Biochemist: The target is an XRE family transcriptional regulator from Paenibacillus mucilaginosus.

Target sequence: MVGVKKAVIKKEVLLSEMKRKKVLSMKELASNTGISQSTLSLIMNGKRSPGSKVIGSMIAYFECSFERLFFYDTPLTKVNNK

Starting nanobody: QVQLQESGGGLVQAGGSLRLSCAASGTIFGLSPAGWYRQAPGKEREFVAAISSGGSTNYADSVKGRFTISRDNAKNTVYLQMNSLKPEDTAVYYCAVEREVDGGLYSDAYWGQGTQVTVSS

Backbone model:
């Protein structure tokens, strides 16, 4: 594993997977995954990075790979994006 | 809650050596992944070295064979031994540690303030 990395959710892929599973709201997603709405909101808005519990629950629920729903980003790799 | 303190930077002649330390306070480390990054003026921050939870190491090509990352979990400290230093190694070096919080709901990256390494010819 290289350095410190943070997983970031692919929002549009998540919405597509929700449509495929006929999940119509974040409230329903929270109920189905066991991840609270507040936790999902913080992750979707980029306020917090998902930990292994969130990643594992999402991958298990959608029956997909990590790479389908997430990518890795490091906070410091975007220094030139001022 | 978590603080990282780098030390060991300074001015050194080319061919010389420095050992950087990154001491953590609070309830981190143990098996947390850790690493070193560096940034020279006007350049993007770049990866230098990392050590995984299991102790596996990885290095940027530019430092392989010259730099060694290690850690002492009992002291909550990560080290970077830098040998055969070149002027191109001049940069601010940052320690980073990844830690999960709130029972695994979130992952945080913790960064030190950086320590200057200057390699003169």
């Amino acid at each position: 594993m290289v350095g410190v990395k943070k997983a970031v959710i692919k929002k549009e892929v998540l919405l597509s997977e929700m449509k495929r599973k006929k999940v119509l709201s974040m409230k329903e997603l929270a109920s189905n995954t066991g991840i609270s709405q507040s936790t999902l909101s913080l992750i979707m808005n980029g306020k917090r990075s998902p930990g292994s519990k969130v990643i594992g629950s999402m991958i298990a629920y959608f029956e997909c790979s990590f790479e389908r729903l997430f990518f890795y980003d490091t906070p410091l790799t975007k220094v030139n994006n001022k | 809650q978590v603080q990282l303190q780098e030390s060991g930077g300074g001015l050194v002649q080319a061919g010389g050596s420095l050992r950087l330390s990154c001491a953590a306070s609070g309830t981190i480390f143990g098996l947390s992944p850790a690493g070193w990054y560096r940034q020279a003026p006007g350049k993007e921050r770049e990866f230098v070295a990392a050590i995984s939870s299991g102790g596996s190491t990885n290095y940027a090509d530019s430092v392989k064979g010259r730099f060694t990352i290690s850690r002492d979990n009992a002291k909550n400290t990560v080290y970077l031994q830098m040998n055969s230093l070149k002027p191109e190694d001049t940069a601010v070096y940052y320690c980073a540690v990844e830690r999960e919080v709130d029972g695994g709901l979130y992952s945080d990256a913790y960064w030190g303030q950086g320590t200057q390494v200057t390699v003169s010819s």

Structural biologist: All the structures and verdicts on binding here are computed, and none has been checked by experiment.

Biochemist: Numbering straight along each chain, what do the nanobody mutations L105E and S107Y do?

Structural biologist: Both lie in CDR3. Leu105 rests against target Lys53 and shares a backbone hydrogen bond with target Gly51, while Ser107 shares one with target Ser49. The variant is expected to be a far weaker binder, and it has no reliable pose. The new side chains may disturb this close backbone pairing, but I can't separate their effects.

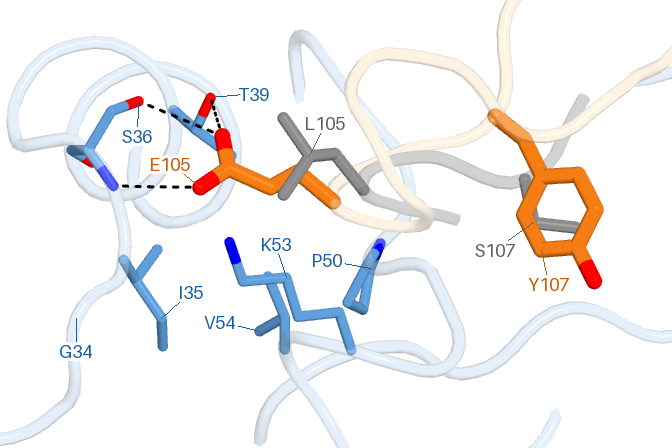
L105E and S107Y near target Thr39, Pro50 and Lys53, with old side chains in gray, new ones in orange and target residues in blue. These views use one predicted model apiece and draw its polar contacts as dashes; the discussion ignores those that don't recur across predictions.

Biochemist: What about P33W with A109Y?

Structural biologist: Pro33 in CDR1 has no consistent contact, and Ala109 in CDR3 touches target Val4. The pair is a predicted gain and becomes the parent, the design that new variants build on and are compared with. Trp33 covers target Val2, Gly3 and Val4, Tyr109 keeps the Val4 contact, and the nanobody's Trp111 reaches target Pro75. More nonpolar surface against the target's N-terminus probably helps, though either mutation could be responsible.

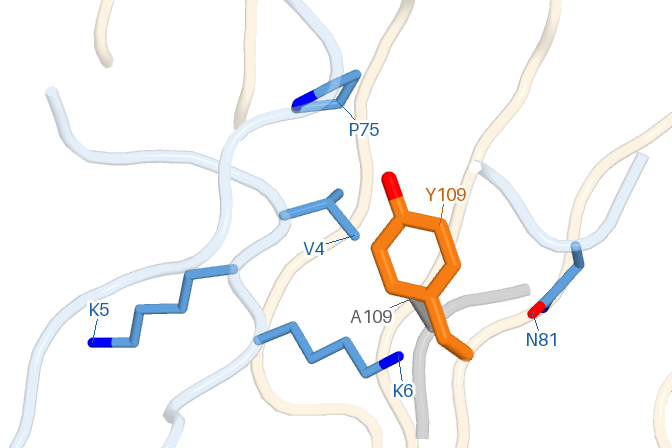
A109Y with target Val4, Lys5, Lys6 and Pro75.

Biochemist: And G103Y with Y106T?

Structural biologist: In CDR3, Gly103 grazes target Lys53, while Tyr106 hydrogen-bonds to target Thr39 and lies against it, Ile43 and Arg48. The calculation strongly disfavors the variant and finds no convincing pose. Threonine is probably too short to replace the ring, and bulk at 103 may add to the trouble.

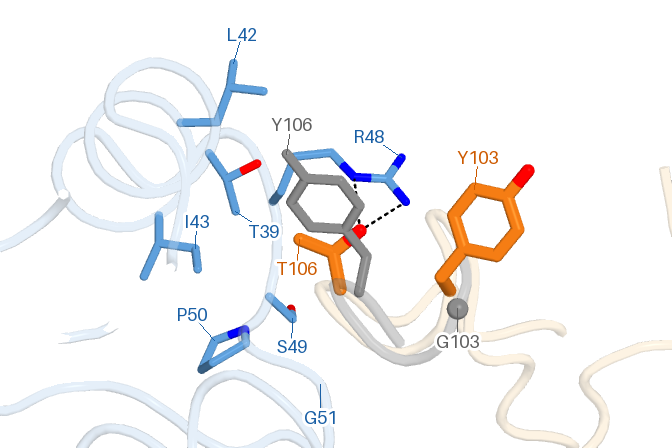
Y106T and G103Y near target Thr39, Ile43 and Arg48.

Biochemist: How does CDR3 take A96P, V97L and G104P?

Structural biologist: Ala96 sits against target Val4, Val97 just brushes it, and Gly104 makes backbone hydrogen bonds with target Ser52 and Lys53. The trio is predicted to be very damaging, leaving the pose uncertain. Proline restricts the backbone and lacks an amide hydrogen, so either one could distort the loop.

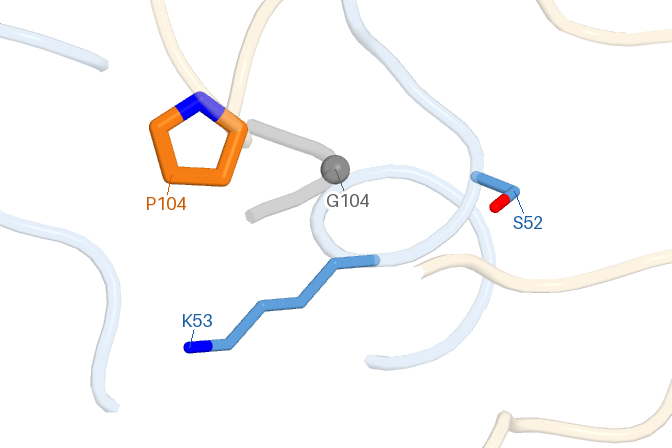
G104P beside target Ser52 and Lys53.

Biochemist: Suppose we combine G104D and Y109K.

Structural biologist: That replaces the same backbone-bonded glycine and the tyrosine on target Val4. It is a large predicted loss, with no dependable pose. Position 104 may have little room for a side chain, and lysine would sit near target Lys5 and Lys6, but neither effect is isolated.

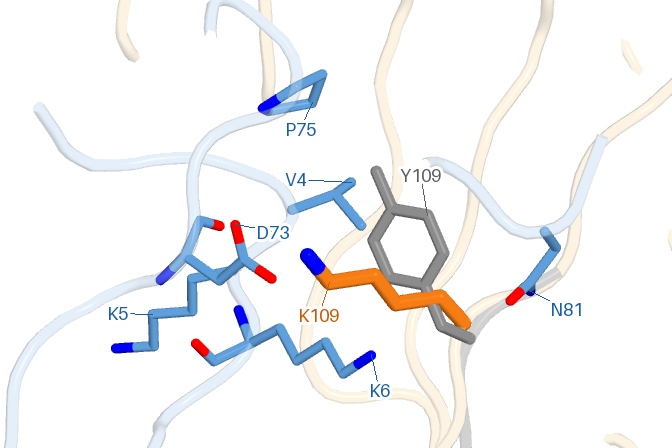
Y109K, laid onto the parent's pose, near target Val4, Lys5 and Lys6.

Biochemist: What happens with S107Y and Y109S?

Structural biologist: Ser107 pairs with the backbone of target Ser49, and Tyr109 leans on target Val4. These mutations are predicted to weaken binding sharply, and no clear pose emerges. Crowding at 107 and lost packing at 109 are both plausible causes.

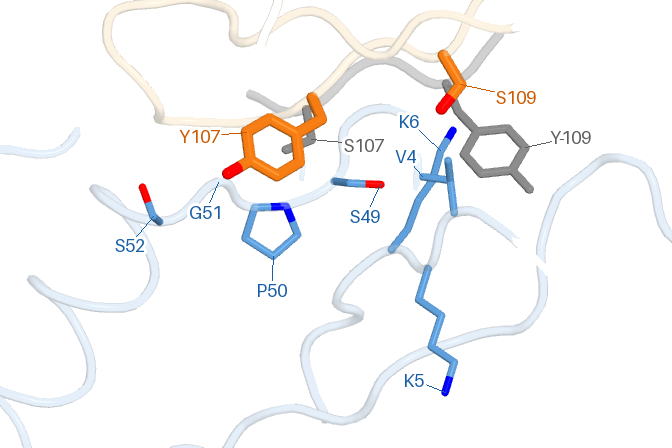
Y109S and S107Y with target Val4, Lys5, Ser49 and Pro50.

Biochemist: And S107E alone?

Structural biologist: The serine's bond to target Ser49 runs through its backbone, which glutamate could in principle preserve. The variant is expected to be a much weaker binder, without a trustworthy pose. So the side chain matters too, and I suspect a long, charged one fits poorly where the chains run so close.

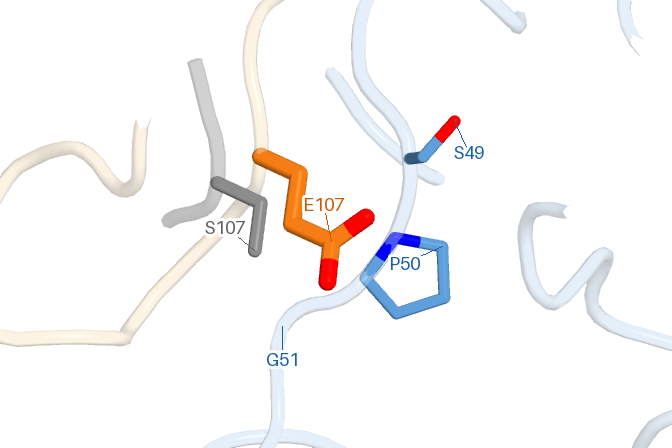
S107E beside target Ser49, Pro50 and Gly51.

Biochemist: What does Y109K do by itself?

Structural biologist: It removes the ring that meets target Val4. The calculation disfavors it, though less than when G104D accompanies it. Lys109 still touches Val4 and the nanobody's Tyr106 adds target Leu42, but Trp33 loses target Gly3 and Trp111 loses target Pro75. The ring seems to help seat its neighbors, and a positive charge may be unwelcome near the target's lysines.

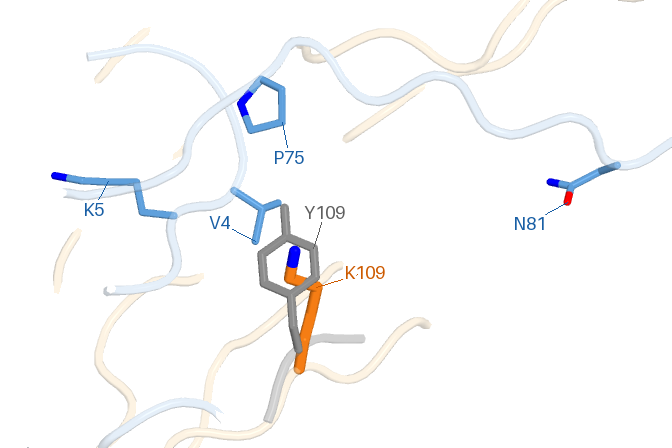
Y109K with target Val4, Lys5 and Pro75.

Biochemist: How about N58R, G103S and S107T?

Structural biologist: Asn58 in CDR2 skims target Val2 and Gly3, Gly103 skims target Lys53, and Ser107 bonds to target Ser49. The set is predicted to be tolerated, with no real change, so the parent stays. Arg58 and Ser103 remain marginal contacts. Thr107 keeps the Ser49 bond and adds one to the backbone of target Pro50, suggesting that a small hydroxyl side chain suits this spot.

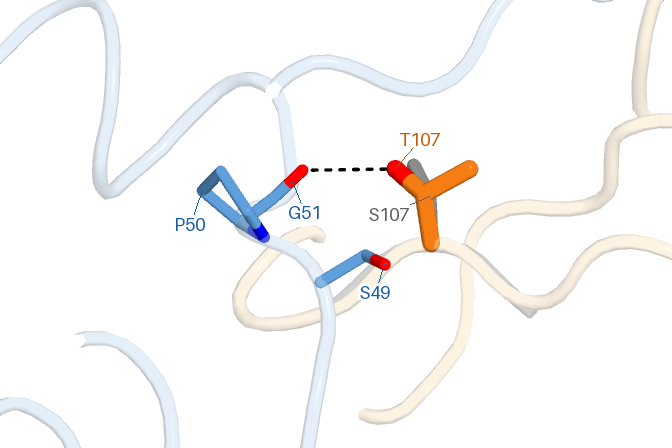
S107T beside target Ser49, Pro50 and Gly51.

Biochemist: What comes of A34M?

Structural biologist: Ala34 in CDR1 makes only glancing contact with target Val4. The mutation is predicted to be advantageous and is carried forward. Met34 hardly touches Val4 either, but the nanobody's Phe47 now meets target Lys5. Its own contacts don't explain the result; it may act indirectly, by adjusting nearby nanobody residues.

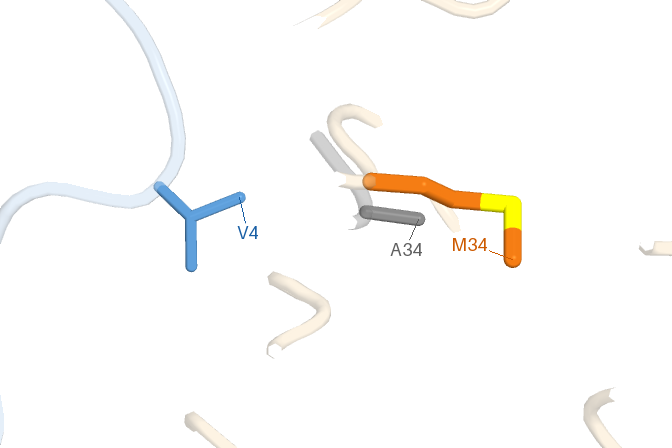
A34M near target Val4.

Biochemist: And W33P, S56G and Y109S together?

Structural biologist: Trp33 covers target residues 2 to 4, and Ser56 in CDR2 has no lasting contact. In this parent, Tyr109 lies against target Val4, Lys5, Lys6 and Pro75 and hydrogen-bonds to the Lys5 backbone. The predicted loss is large, and the pose is unresolved. Removing both aromatic rings probably strips too much from around the target's N-terminus.

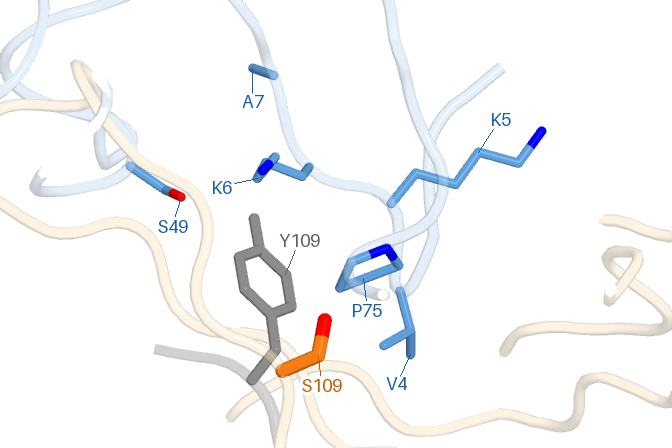
Y109S, laid onto the parent's pose, near target Val4, Lys5, Lys6 and Pro75.

Biochemist: What about M34K with A96Y?

Structural biologist: Met34 is at the edge of target Val4, and Ala96 is right against it. The pair is strongly disfavored by the calculation. Lys34 makes no regular contact, while Tyr96 touches Val4, as the nanobody's Phe47 and Ala50 now do. However, Tyr109 loses its hold on target Lys5, and Trp111 leaves target Thr74. The added bulk or charge may push the target's N-terminal segment out of place.

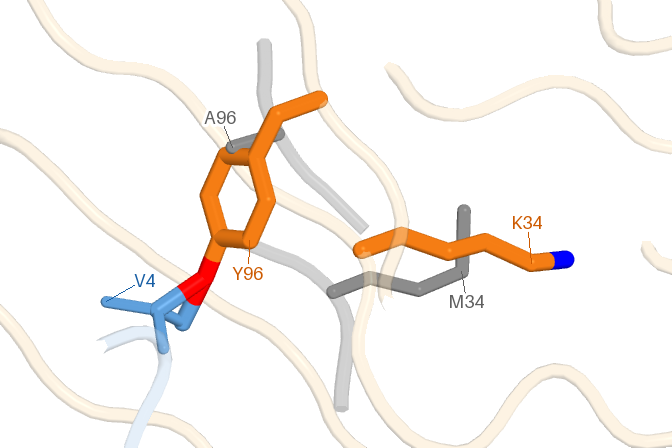
A96Y and M34K around target Val4.

Biochemist: What if the only mutation is W33S?

Structural biologist: That takes the large ring off target Val2, Gly3 and Val4. It is predicted to be tolerated, about level with the parent, which is retained. Ser33 only brushes Gly3 and Val4, but the nanobody's Ala50 and Asn58 close onto Val2, while contacts with target Lys5, Thr74 and Pro75 thin out. The tryptophan looks dispensable, which hints that Tyr109 mattered more when the two arrived together.

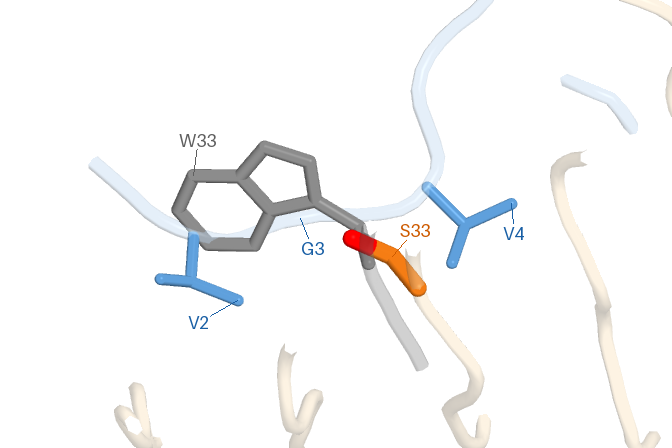
W33S with target Val2, Gly3 and Val4.

Biochemist: How do A50Y and E100L fare?

Structural biologist: Ala50 in CDR2 sits on target Gly3, and Glu100 in CDR3 hydrogen-bonds to both the side chain and backbone of target Ser52. The variant is predicted to weaken binding greatly and has no credible pose. Leucine cannot make those side-chain bonds, and tyrosine may crowd Gly3; either could be enough.

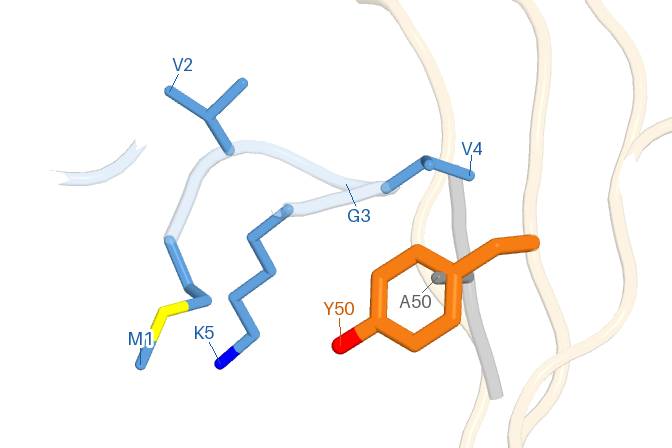
A50Y near target Val2, Gly3 and Val4.

Biochemist: Can methionine stand in for tyrosine, as Y106M?

Structural biologist: Tyr106 contacts target Thr39, Ile43 and Arg48, with a hydrogen bond to Thr39. The swap is predicted to be very damaging. Met106 reaches Thr39, Leu42 and Arg48, but the hydrogen bond and the Ile43 contact are gone. Nonpolar bulk alone seems insufficient against this helix.

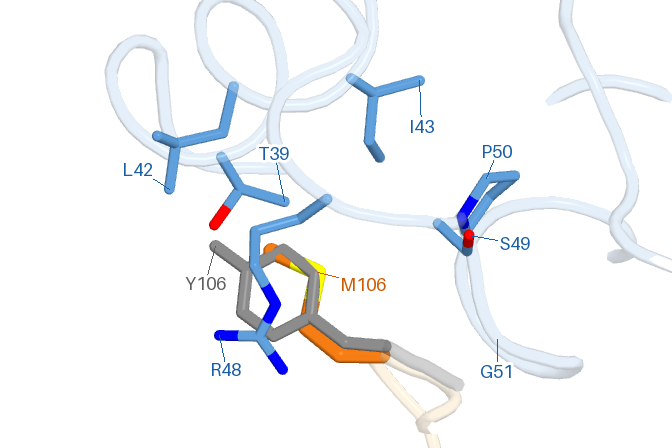
Y106M among target Thr39, Leu42, Ile43 and Arg48.

Biochemist: And Y106D?

Structural biologist: The same tyrosine gives way to an acid near target Arg48. This is expected to be a far weaker binder, and no firm pose is found. Aspartate is probably too short and polar to cover target Ile43, whatever its attraction to the arginine. With the methionine result, that suggests the site wants both ring and hydroxyl.

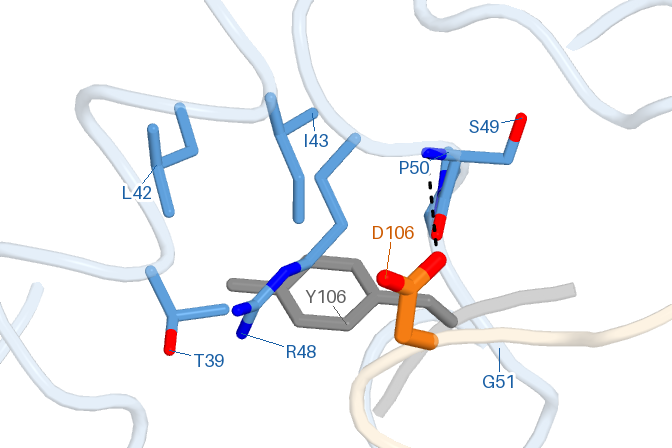
Y106D among target Thr39, Ile43 and Arg48.

Biochemist: What do G35S, N58T and Y59M do?

Structural biologist: Gly35 in CDR1 grazes target Val4. In CDR2, Asn58 now hydrogen-bonds to the backbone of target Val2, and Tyr59 has no persistent contact. The set is a predicted loss. Ser35 presses on Val4, Thr58 merely brushes target Met1, and Met59 stays clear. The nanobody's Tyr37 loses packing with target Val4 and Thr74, and Tyr109 loses its bond to target Lys5. The missing asparagine bond or crowding at 35 could be responsible.

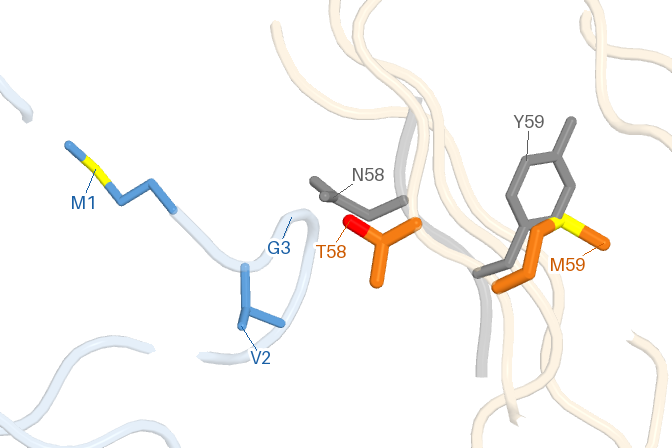
N58T and Y59M near target Met1, Val2 and Gly3.

Biochemist: And W33S with S56D and D108E?

Structural biologist: Trp33 lies over target residues 2 to 4, Ser56 has no stable contact, and Asp108 in CDR3 forms a salt bridge with target Arg48. The combination is predicted to strengthen binding and becomes the parent. Ser33 hydrogen-bonds to the backbone of target Gly3, Asp56 skims target Val2, and Glu108 keeps the salt bridge. The nanobody's Ala50, Ser52 and Asn58 gather around Val2. Since W33S alone is neutral, the gain probably involves one or both acidic substitutions, which could suit this lysine-rich target.

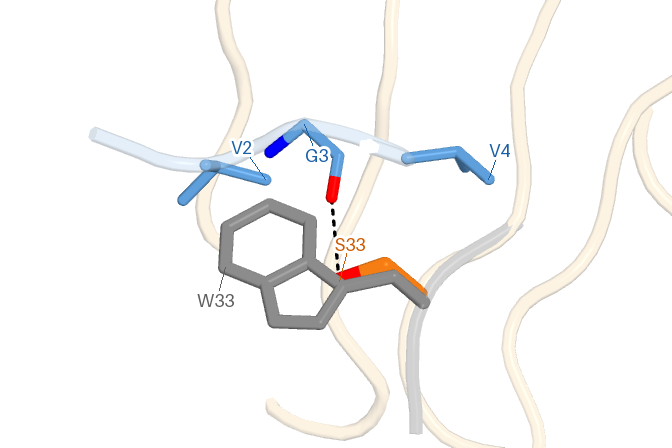
W33S beside target Val2, Gly3 and Val4.

Biochemist: Which design comes out best overall?

Structural biologist: That last variant, which carries P33S, A34M, S56D, D108E and A109Y relative to the start. It is expected to be a far stronger binder than the starting nanobody, although its modelled interface is only moderately confident.

Final nanobody: QVQLQESGGGLVQAGGSLRLSCAASGTIFGLSSMGWYRQAPGKEREFVAAISSGGDTNYADSVKGRFTISRDNAKNTVYLQMNSLKPEDTAVYYCAVEREVDGGLYSEYYWGQGTQVTVSS

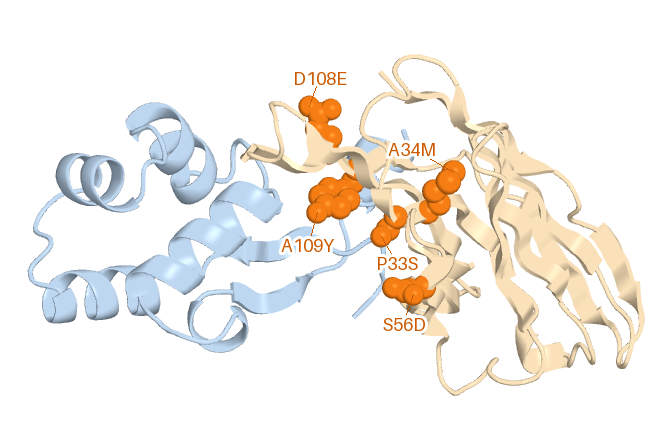
The final complex, with the target in pale blue, the nanobody in pale orange and side chains that differ from the start as orange spheres.

Biochemist: So what does this target want from a binder?

Structural biologist: The predictions favor a CDR3 that pairs backbone to backbone with target residues 49 to 53, through Gly104, Leu105 and a small serine or threonine at 107. Tyrosine is preferred at 106, with its ring against target Ile43 and a hydrogen bond to target Thr39. Glu100 bonds to target Ser52 and an acid at 108 meets target Arg48, though neither is tested alone.

They also favor a snug channel for the target's N-terminus, with Tyr109 along target residues 4 to 6, Asn58 and framework Tyr37 bonding to that segment's backbone, and Met34 nearby. Position 33 accepts serine or tryptophan, and framework Trp111 and Arg45 extend the contact to target residues 74 to 77.

The calculation disfavors glutamate at 107, methionine or aspartate at 106, and lysine at 109. On the less certain evidence of combined mutations, it also argues against replacing Gly104, putting tyrosine at 107, or enlarging Ala50 and Ala96.